Substitutions in a minibinder against a bacterial DUF5615 domain-containing protein

The target is a bacterial DUF5615 domain-containing protein, or possibly one domain of it: MQLLANENFPLVSVQLLRQAGYEVASITEDSPGIEDTEVLARAVDEQRIILTFDRDYGELIYRFRLPPPKGVIYLRFRPHTPEEPAAILLNLFQTQELQIEGWFTILERDRIRQRPLP

The starting design is a 78-residue minibinder: MLTEKEQKEIAKEIIKSFGLKEKNYIEFSLKGYVFILFVKDGKRIIAVIDKEGNIDYFKFSDLTFSEKDIERVFKKLQ

The two are predicted to dock like this:
Amino acid sequence: MQLLANENFPLVSVQLLRQAGYEVASITEDSPGIEDTEVLARAVDEQRIILTFDRDYGELIYRFRLPPPKGVIYLRFRPHTPEEPAAILLNLFQTQELQIEGWFTILERDRIRQRPLP
Amino acid sequence: MLTEKEQKEIAKEIIKSFGLKEKNYIEFSLKGYVFILFVKDGKRIIAVIDKEGNIDYFKFSDLTFSEKDIERVFKKLQ
């Protein structure tokens, strides 16, 4: 599982995911300021799962029909701390109960929604 | 649009992924959705599969299964 953290995804959470053994690239570290279309294109090229707080990726994939990446995780909540996104994601990944690859996954605090990627 | 049979095939994959045995979940169809009700890690979960293959997982910490739970889920699906 290879991940791509969008620019507004907390770097502390990127570091925590890496410490747990996940391969995480960060737009903040590699290519700050690039457009969401460029982030999407990189995730497709590198076969990565996008981690994001931005709603725009659904529109790019489903409405504009741009090629989908390996997966998308859209965190639809305001984190209490910079570490919280990593804690939620580690729990999600380690249980292995949900298929992440091939899905657009919306994480809310009491609801998980999944839509098949095209 | 998926047929009910196709929705139930997705339900089988969910049941397998959560490691659920036949006595540990309730599955039924209602108003074009397939529902799976179960308990995992001390939480009641309602998984809902629509005709497009979308899946919703609703987590309830304080609910017993009832018709009220299903109505609450329908409200959120709208």
């Amino acid at each position: 599982m290879q991940l791509l953290a969008n620019e507004n995804f907390p770097l502390v959470s990127v570091q925590l995911l890496r410490q747990a053994g996940y391969e995480v690239a960060s737009i903040t570290e590699d290519s700050p300021g690039i457009e969401d279309t460029e982030v999407l294109a990189r995730a497709v090229d590198e076969q990565r799962i996008i981690l994001t707080f931005d709603r725009d990726y659904g529109e790019l994939i489903y409405r504009f029909r741009l090629p989908p990446p390996k997966g998308v995780i859209y965190l639809r909540f305001r984190p209490h701390t910079p570490e919280e996104p990593a804690a939620i994601l580690l729990n999600l990944f380690q249980t292995q109960e949900l298929q992440i690859e091939g899905w657009f996954t919306i994480l809310e605090r009491d609801r998980i929604r999944q839509r098949p990627l095209p | 649009m998926l047929t009910e049979k196709e929705q139930k095939e997705i339900a089988k994959e969910i049941i397998k992924s959560f490691g659920l045995k036949e006595k540990n979940y309730i599955e039924f169809s209602l108003k074009g959705y397939v529902f799976i009700l179960f308990v995992k890690d001390g939480k009641r979960i309602i998984a809902v599969i629509d005709k497009e293959g979308n899946i919703d997982y609703f987590k309830f910490s304080d609910l017993t299964f009832s018709e009220k739970d299903i109505e609450r889920v329908f409200k959120k699906l709208q």

The site centers on a target strand running from R111 to P116, together with the loop residue D110 just before it, W103, and another loop carrying Q96, E97 and L98. All structures and binding outcomes described here are computed predictions, with no measurements behind them.

The binder's fourth strand pairs with the target strand through backbone hydrogen bonds from I55 to target Q114 and from Y57 to target I112. Binder K59 continues the pairing with target D110. Among the side chains, binder N54 rests on target R115, I55 on W103, Y57 on L98 and I112, and F58 on R111, while binder D56 forms a salt bridge with R111 and lies against R113. Binder F18, in the first helix, covers target E97 and L98. E97 also forms a salt bridge with binder K40 and sits near the like charge of binder D41.

Each variant is made from and compared with the working design, the best so far, which is initially the starting sequence. Substitutions always refer to the binder.

F58Y, in the fourth strand, comes out far behind in the prediction. The ring still lies against target R111, and its new hydroxyl allows a hydrogen bond there, while binder K76 gains a salt bridge with target D110. However, the D56 salt bridge to target R111 and the K59 backbone bond to D110 both disappear. The new polar contacts may be worth less than those they displace.

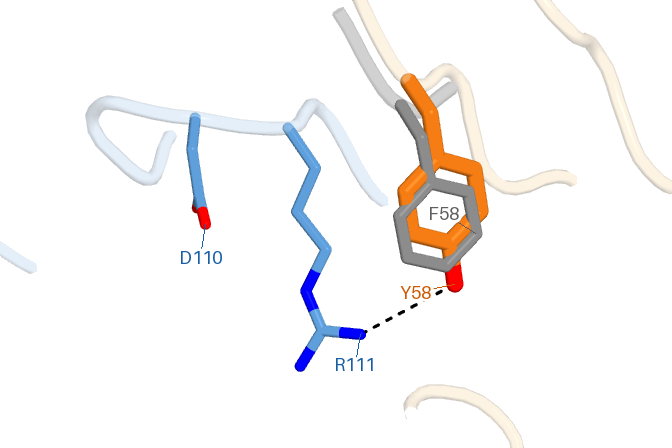
F58Y beside target D110 and R111, with the old side chain in gray, the new one in orange and target residues in blue. These views use one predicted model apiece and draw its polar contacts as dashes; the description keeps to bonds found in a majority of the models.

F18L, in the first helix, is predicted to diminish binding sharply. Phenylalanine lies across target E97 and L98, whereas the leucine variant cannot be placed reliably on the target. Leucine is also hydrophobic, so the ring's size and flat shape probably matter.

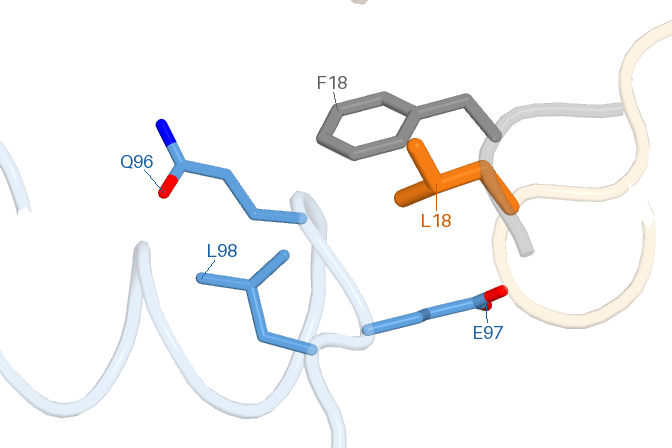
F18L with target Q96, E97 and L98.

For N54Y+K59I+K76Q, the predicted effect is strongly negative. In the working design, N54 leans on target R115, K59 meets target D110, and K76, in the second helix, just grazes target R111. The variant yields no dependable model of the complex, and the loss cannot be assigned to any one substitution.

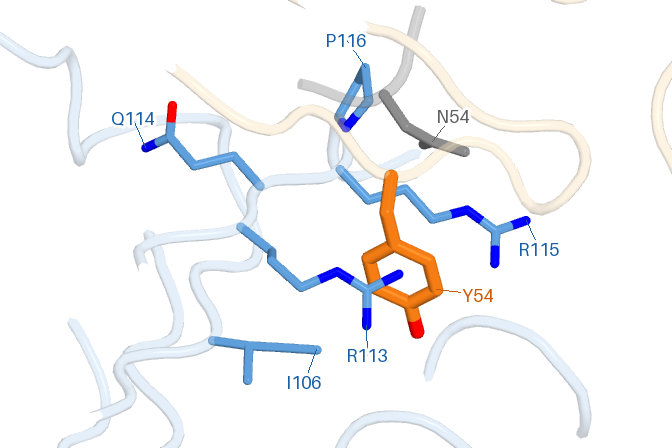
N54Y with target I106 and R113 through P116.

F18D is predicted to be highly deleterious. The ring that covers target E97 and L98 is gone, and the binder's position becomes uncertain. A short, negative side chain plausibly offers little to L98 and repels E97.

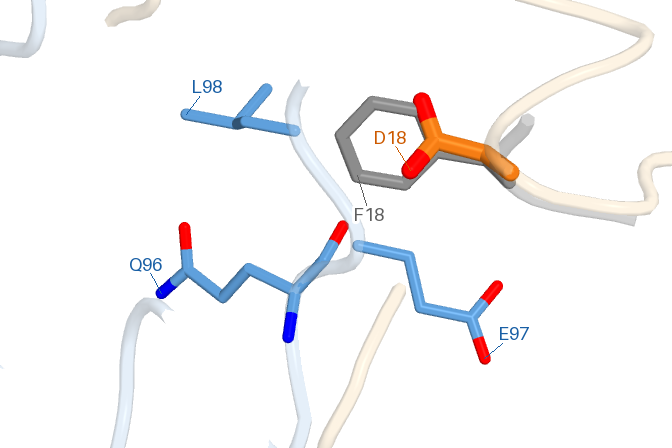
F18D next to target Q96, E97 and L98.

D56L, in the fourth strand, is predicted to be very harmful. Aspartate sits by target R111 and R113, where its negative charge complements the arginines. Leucine is similar in size but cannot form the salt bridge, which may be why no convincing bound arrangement emerges.

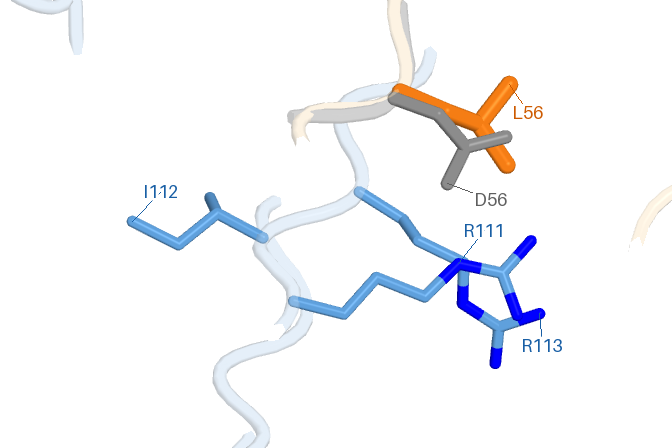
D56L laid onto the earlier design's pose, with target R111, I112 and R113.

F18L+S29P+D62N falls far behind in the prediction. L18 only brushes target Q96, E97 and L98, in place of the phenylalanine's firmer contact. Binder positions 29, in the first strand, and 62, in a loop, have no lasting target contact before or after. Binder D41 leaves the vicinity of target E97 and settles against target T95, but that apparent relief is not enough. Since F18L fares badly alone, it is a likely contributor, though proline may also disturb the strand.

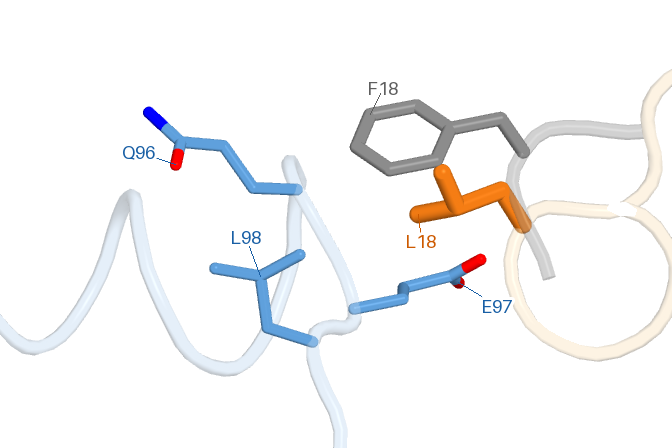
F18L in the combined variant, with target Q96, E97 and L98.

D56W has a strongly negative predicted effect. Aromatic rings can stack against arginine, yet tryptophan gives no trustworthy placement beside target R111 and R113. As with leucine, the missing charge is a reasonable explanation.

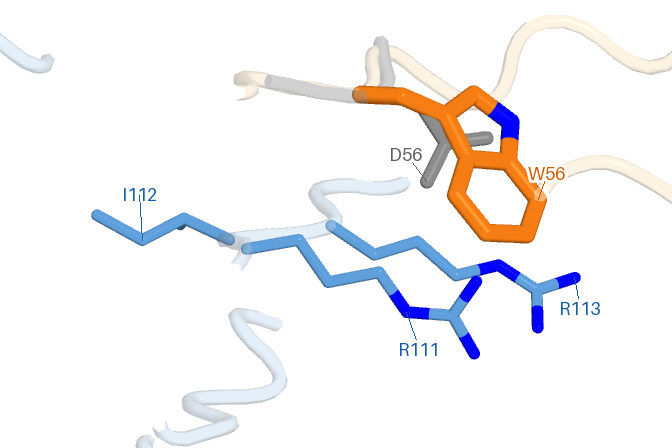
D56W with target R111, I112 and R113.

F18Y is predicted to diminish binding greatly. Tyrosine stays against target E97 and hydrogen bonds to target Q96, while binder S17 gains a hydrogen bond to the E97 backbone and binder D41 no longer sits close to that residue's charge. But the ring loses target L98, and binder N54 loses target R115. This suggests that nonpolar contact with L98 matters more here than added hydrogen bonds.

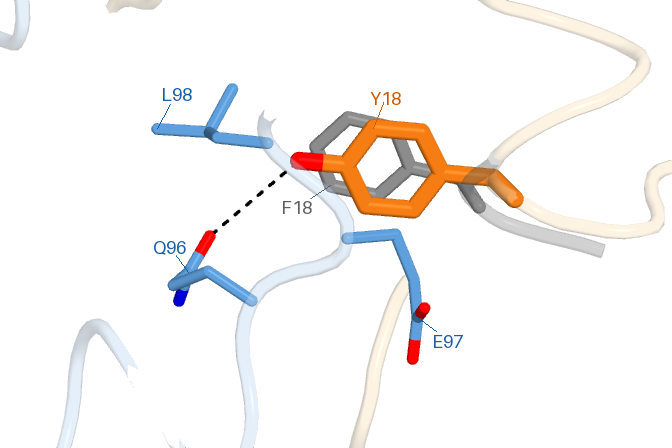
F18Y alongside target Q96, E97 and L98.

With D56T, the design comes out far behind in the prediction, and its place on the target is unresolved. Threonine is small, polar and well suited to strands, but it cannot replace the salt bridge to target R111. Three very different neutral residues now point to a need for negative charge.

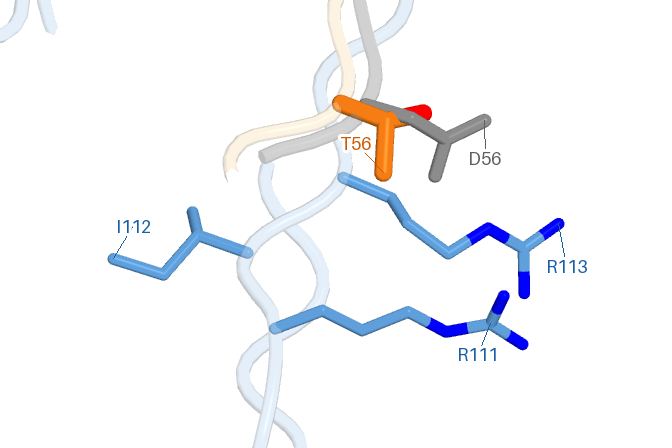
D56T near target R111, I112 and R113.

N54L, in the fourth strand, is predicted to be strongly deleterious. Leucine trades the asparagine's contact with target R115 for I106 and R113, and the binder shifts. Binder I10, E13 and I55 pick up contacts with target P116, W103 and Q114, respectively. Farther along, Y57 stops packing against target I112, F58 leaves target R111, and K59 loses its backbone bond to target D110. Gains at one end of the strand seem to come at the expense of the other.

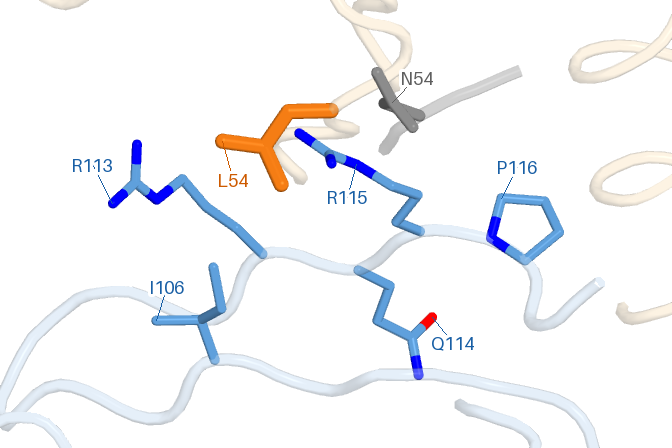
N54L with target I106 and R113 through P116.

The predicted effect of Y57D, in the same strand, is large and negative. Tyrosine spans target L98 and I112, and with aspartate the complex cannot be modelled reliably. The charge that suits position 56 probably fails here because neighboring side chains on a strand point in opposite directions: 56 faces arginines, while 57 faces a hydrophobic patch.

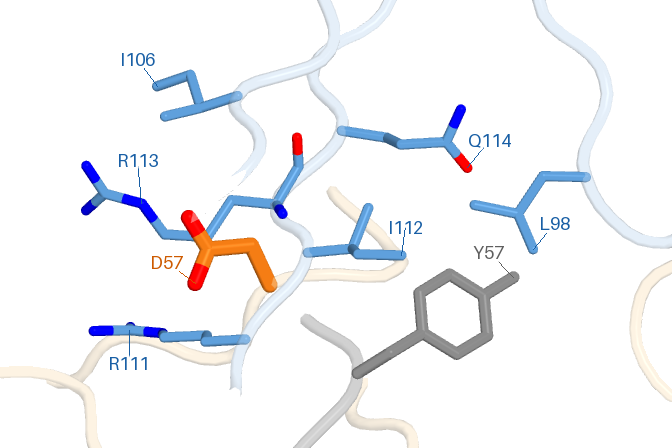
Y57D laid onto the earlier design's pose, with target L98, I106 and R111 through Q114.

S61P, in the loop after the fourth strand, is predicted to be beneficial and joins the working design. Serine has no persistent target contact, and proline only skims target D110. Proline restricts the backbone and might steady the loop, but the contacts alone do not explain the gain.

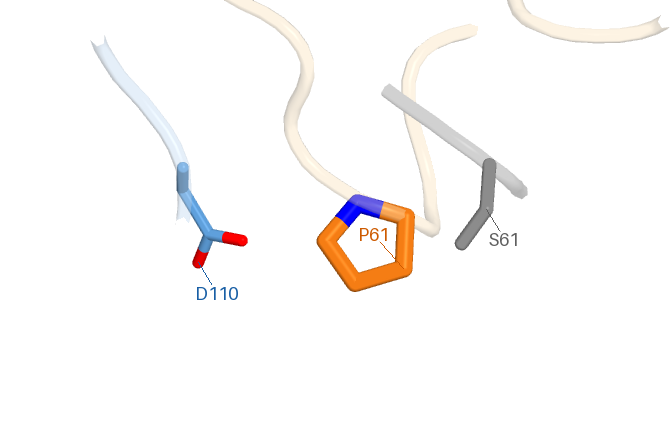
S61P with target D110.

V73I, in the second helix, comes out behind the new working design in the prediction. Neither valine nor the larger isoleucine keeps contact with the target, so the interface offers no direct explanation. Valine stays.

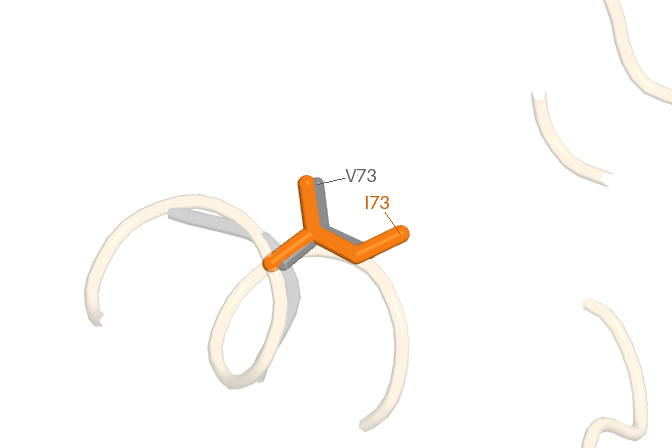
V73I, with no target residue close enough to be drawn.

F18N is predicted to be very harmful. No reliable complex remains once the ring over target E97 and L98 is replaced. Asparagine is neutral, so charge repulsion cannot be the whole story at this position. A need for a broad, fully nonpolar ring would fit the leucine, aspartate, tyrosine and asparagine results alike.

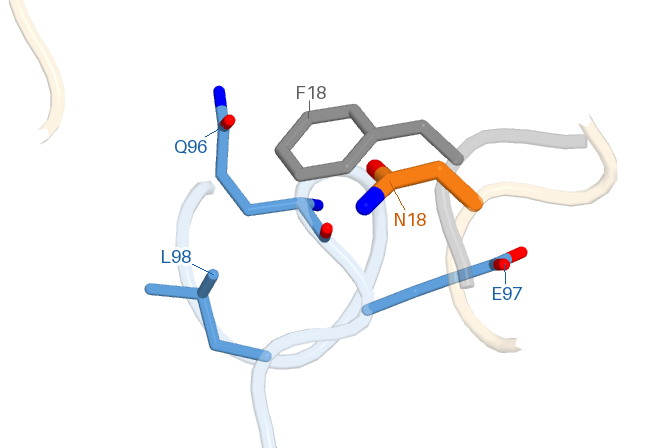
F18N beside target Q96, E97 and L98.

F58Y, now in the presence of P61, again has a strongly negative predicted effect. Phenylalanine rests against target R111, while the tyrosine variant this time has no well-defined position. The hydroxyl appears poorly tolerated with either version of the loop.

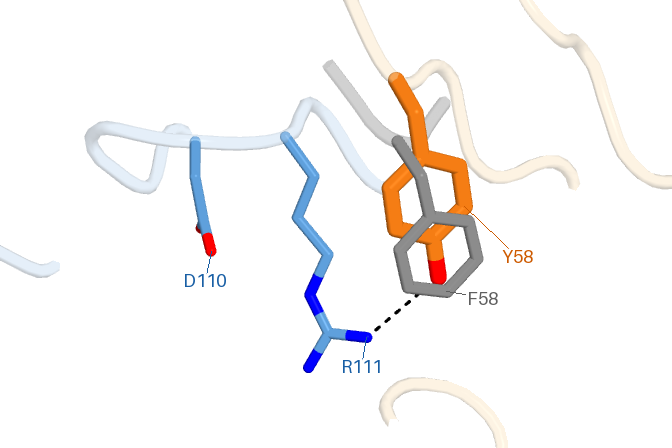
F58Y with target D110 and R111.

K59F, just past the fourth strand, is predicted to boost binding and is carried forward. Phenylalanine keeps the backbone bond to target D110 and the packing against D110 and I112 that lysine has in the working design, and it also reaches target R111. Binder K40 no longer packs against target E97, nor binder F60 against D110. The ring may cover this surface better while removing a positive charge near the arginines. The earlier K59I also removes that charge, but its accompanying substitutions prevent a clean comparison.

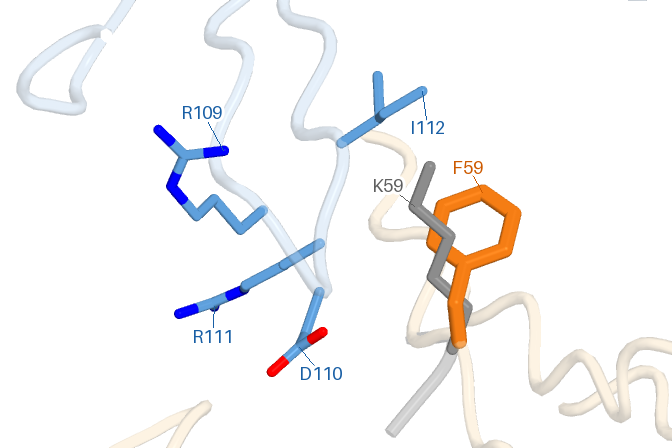
K59F with target R109, D110, R111 and I112.

K43Q+F60Y+D62N comes out ahead in the prediction and becomes the working design. In the loop, Y60 lies against target D110, where F60 had no stable contact. Binder positions 43, in the third strand, and 62 have no sustained target contact in either form. Binder K40 regains its packing against target E97, and F59 extends to target R109. F60Y is the only substitution that directly meets the target, but no variant isolates it, so the credit belongs to the set.

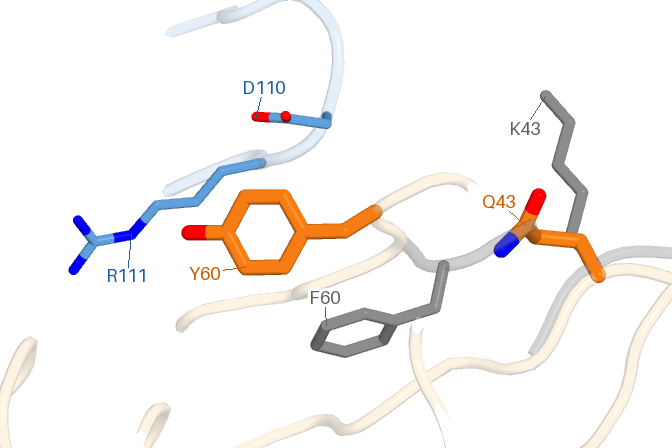
F60Y and K43Q, with target D110 and R111.

The best design carries K43Q+K59F+F60Y+S61P+D62N and comes out far ahead of the start in the prediction, with a confidently modelled interface. Its sequence is: MLTEKEQKEIAKEIIKSFGLKEKNYIEFSLKGYVFILFVKDGQRIIAVIDKEGNIDYFFYPNLTFSEKDIERVFKKLQ

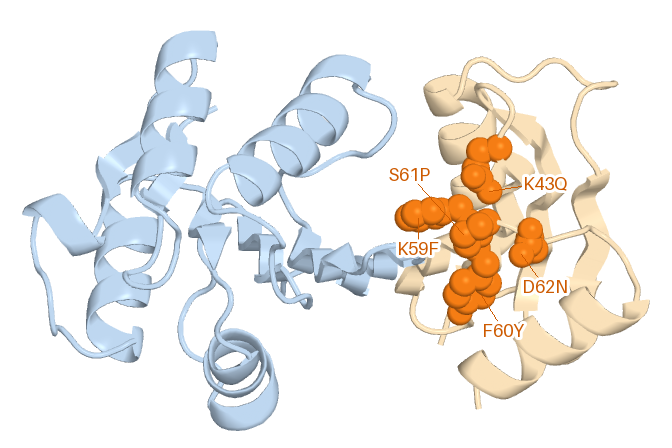
The whole final complex, with the target in pale blue, the binder in pale orange and side chains that differ from the start as orange spheres.

Against this target, the predictions favor a binder that keeps the backbone pairing of positions 55, 57 and 59 with target Q114, I112 and D110. On the side facing the target's arginines, they favor polar N54 by R115, negative D56 by R111 and R113, and F58 against R111. The other side calls for hydrophobic surface, with binder I55 on target W103 and Y57 over target L98 and I112. At target E97 and L98, binder F18 is preferred to every replacement tried, and binder K40 supplies a salt bridge to E97.

The predicted gains center on the loop after the strand, with phenylalanine at 59, proline at 61, and tyrosine at 60 in company with Q43 and N62. The predictions argue against neutralizing D56, shrinking F18, adding a hydroxyl to F18 or F58, placing an acid at 57, and putting leucine at 54 or isoleucine at 73. They also disfavor new contacts that come at the cost of the existing strand pairing.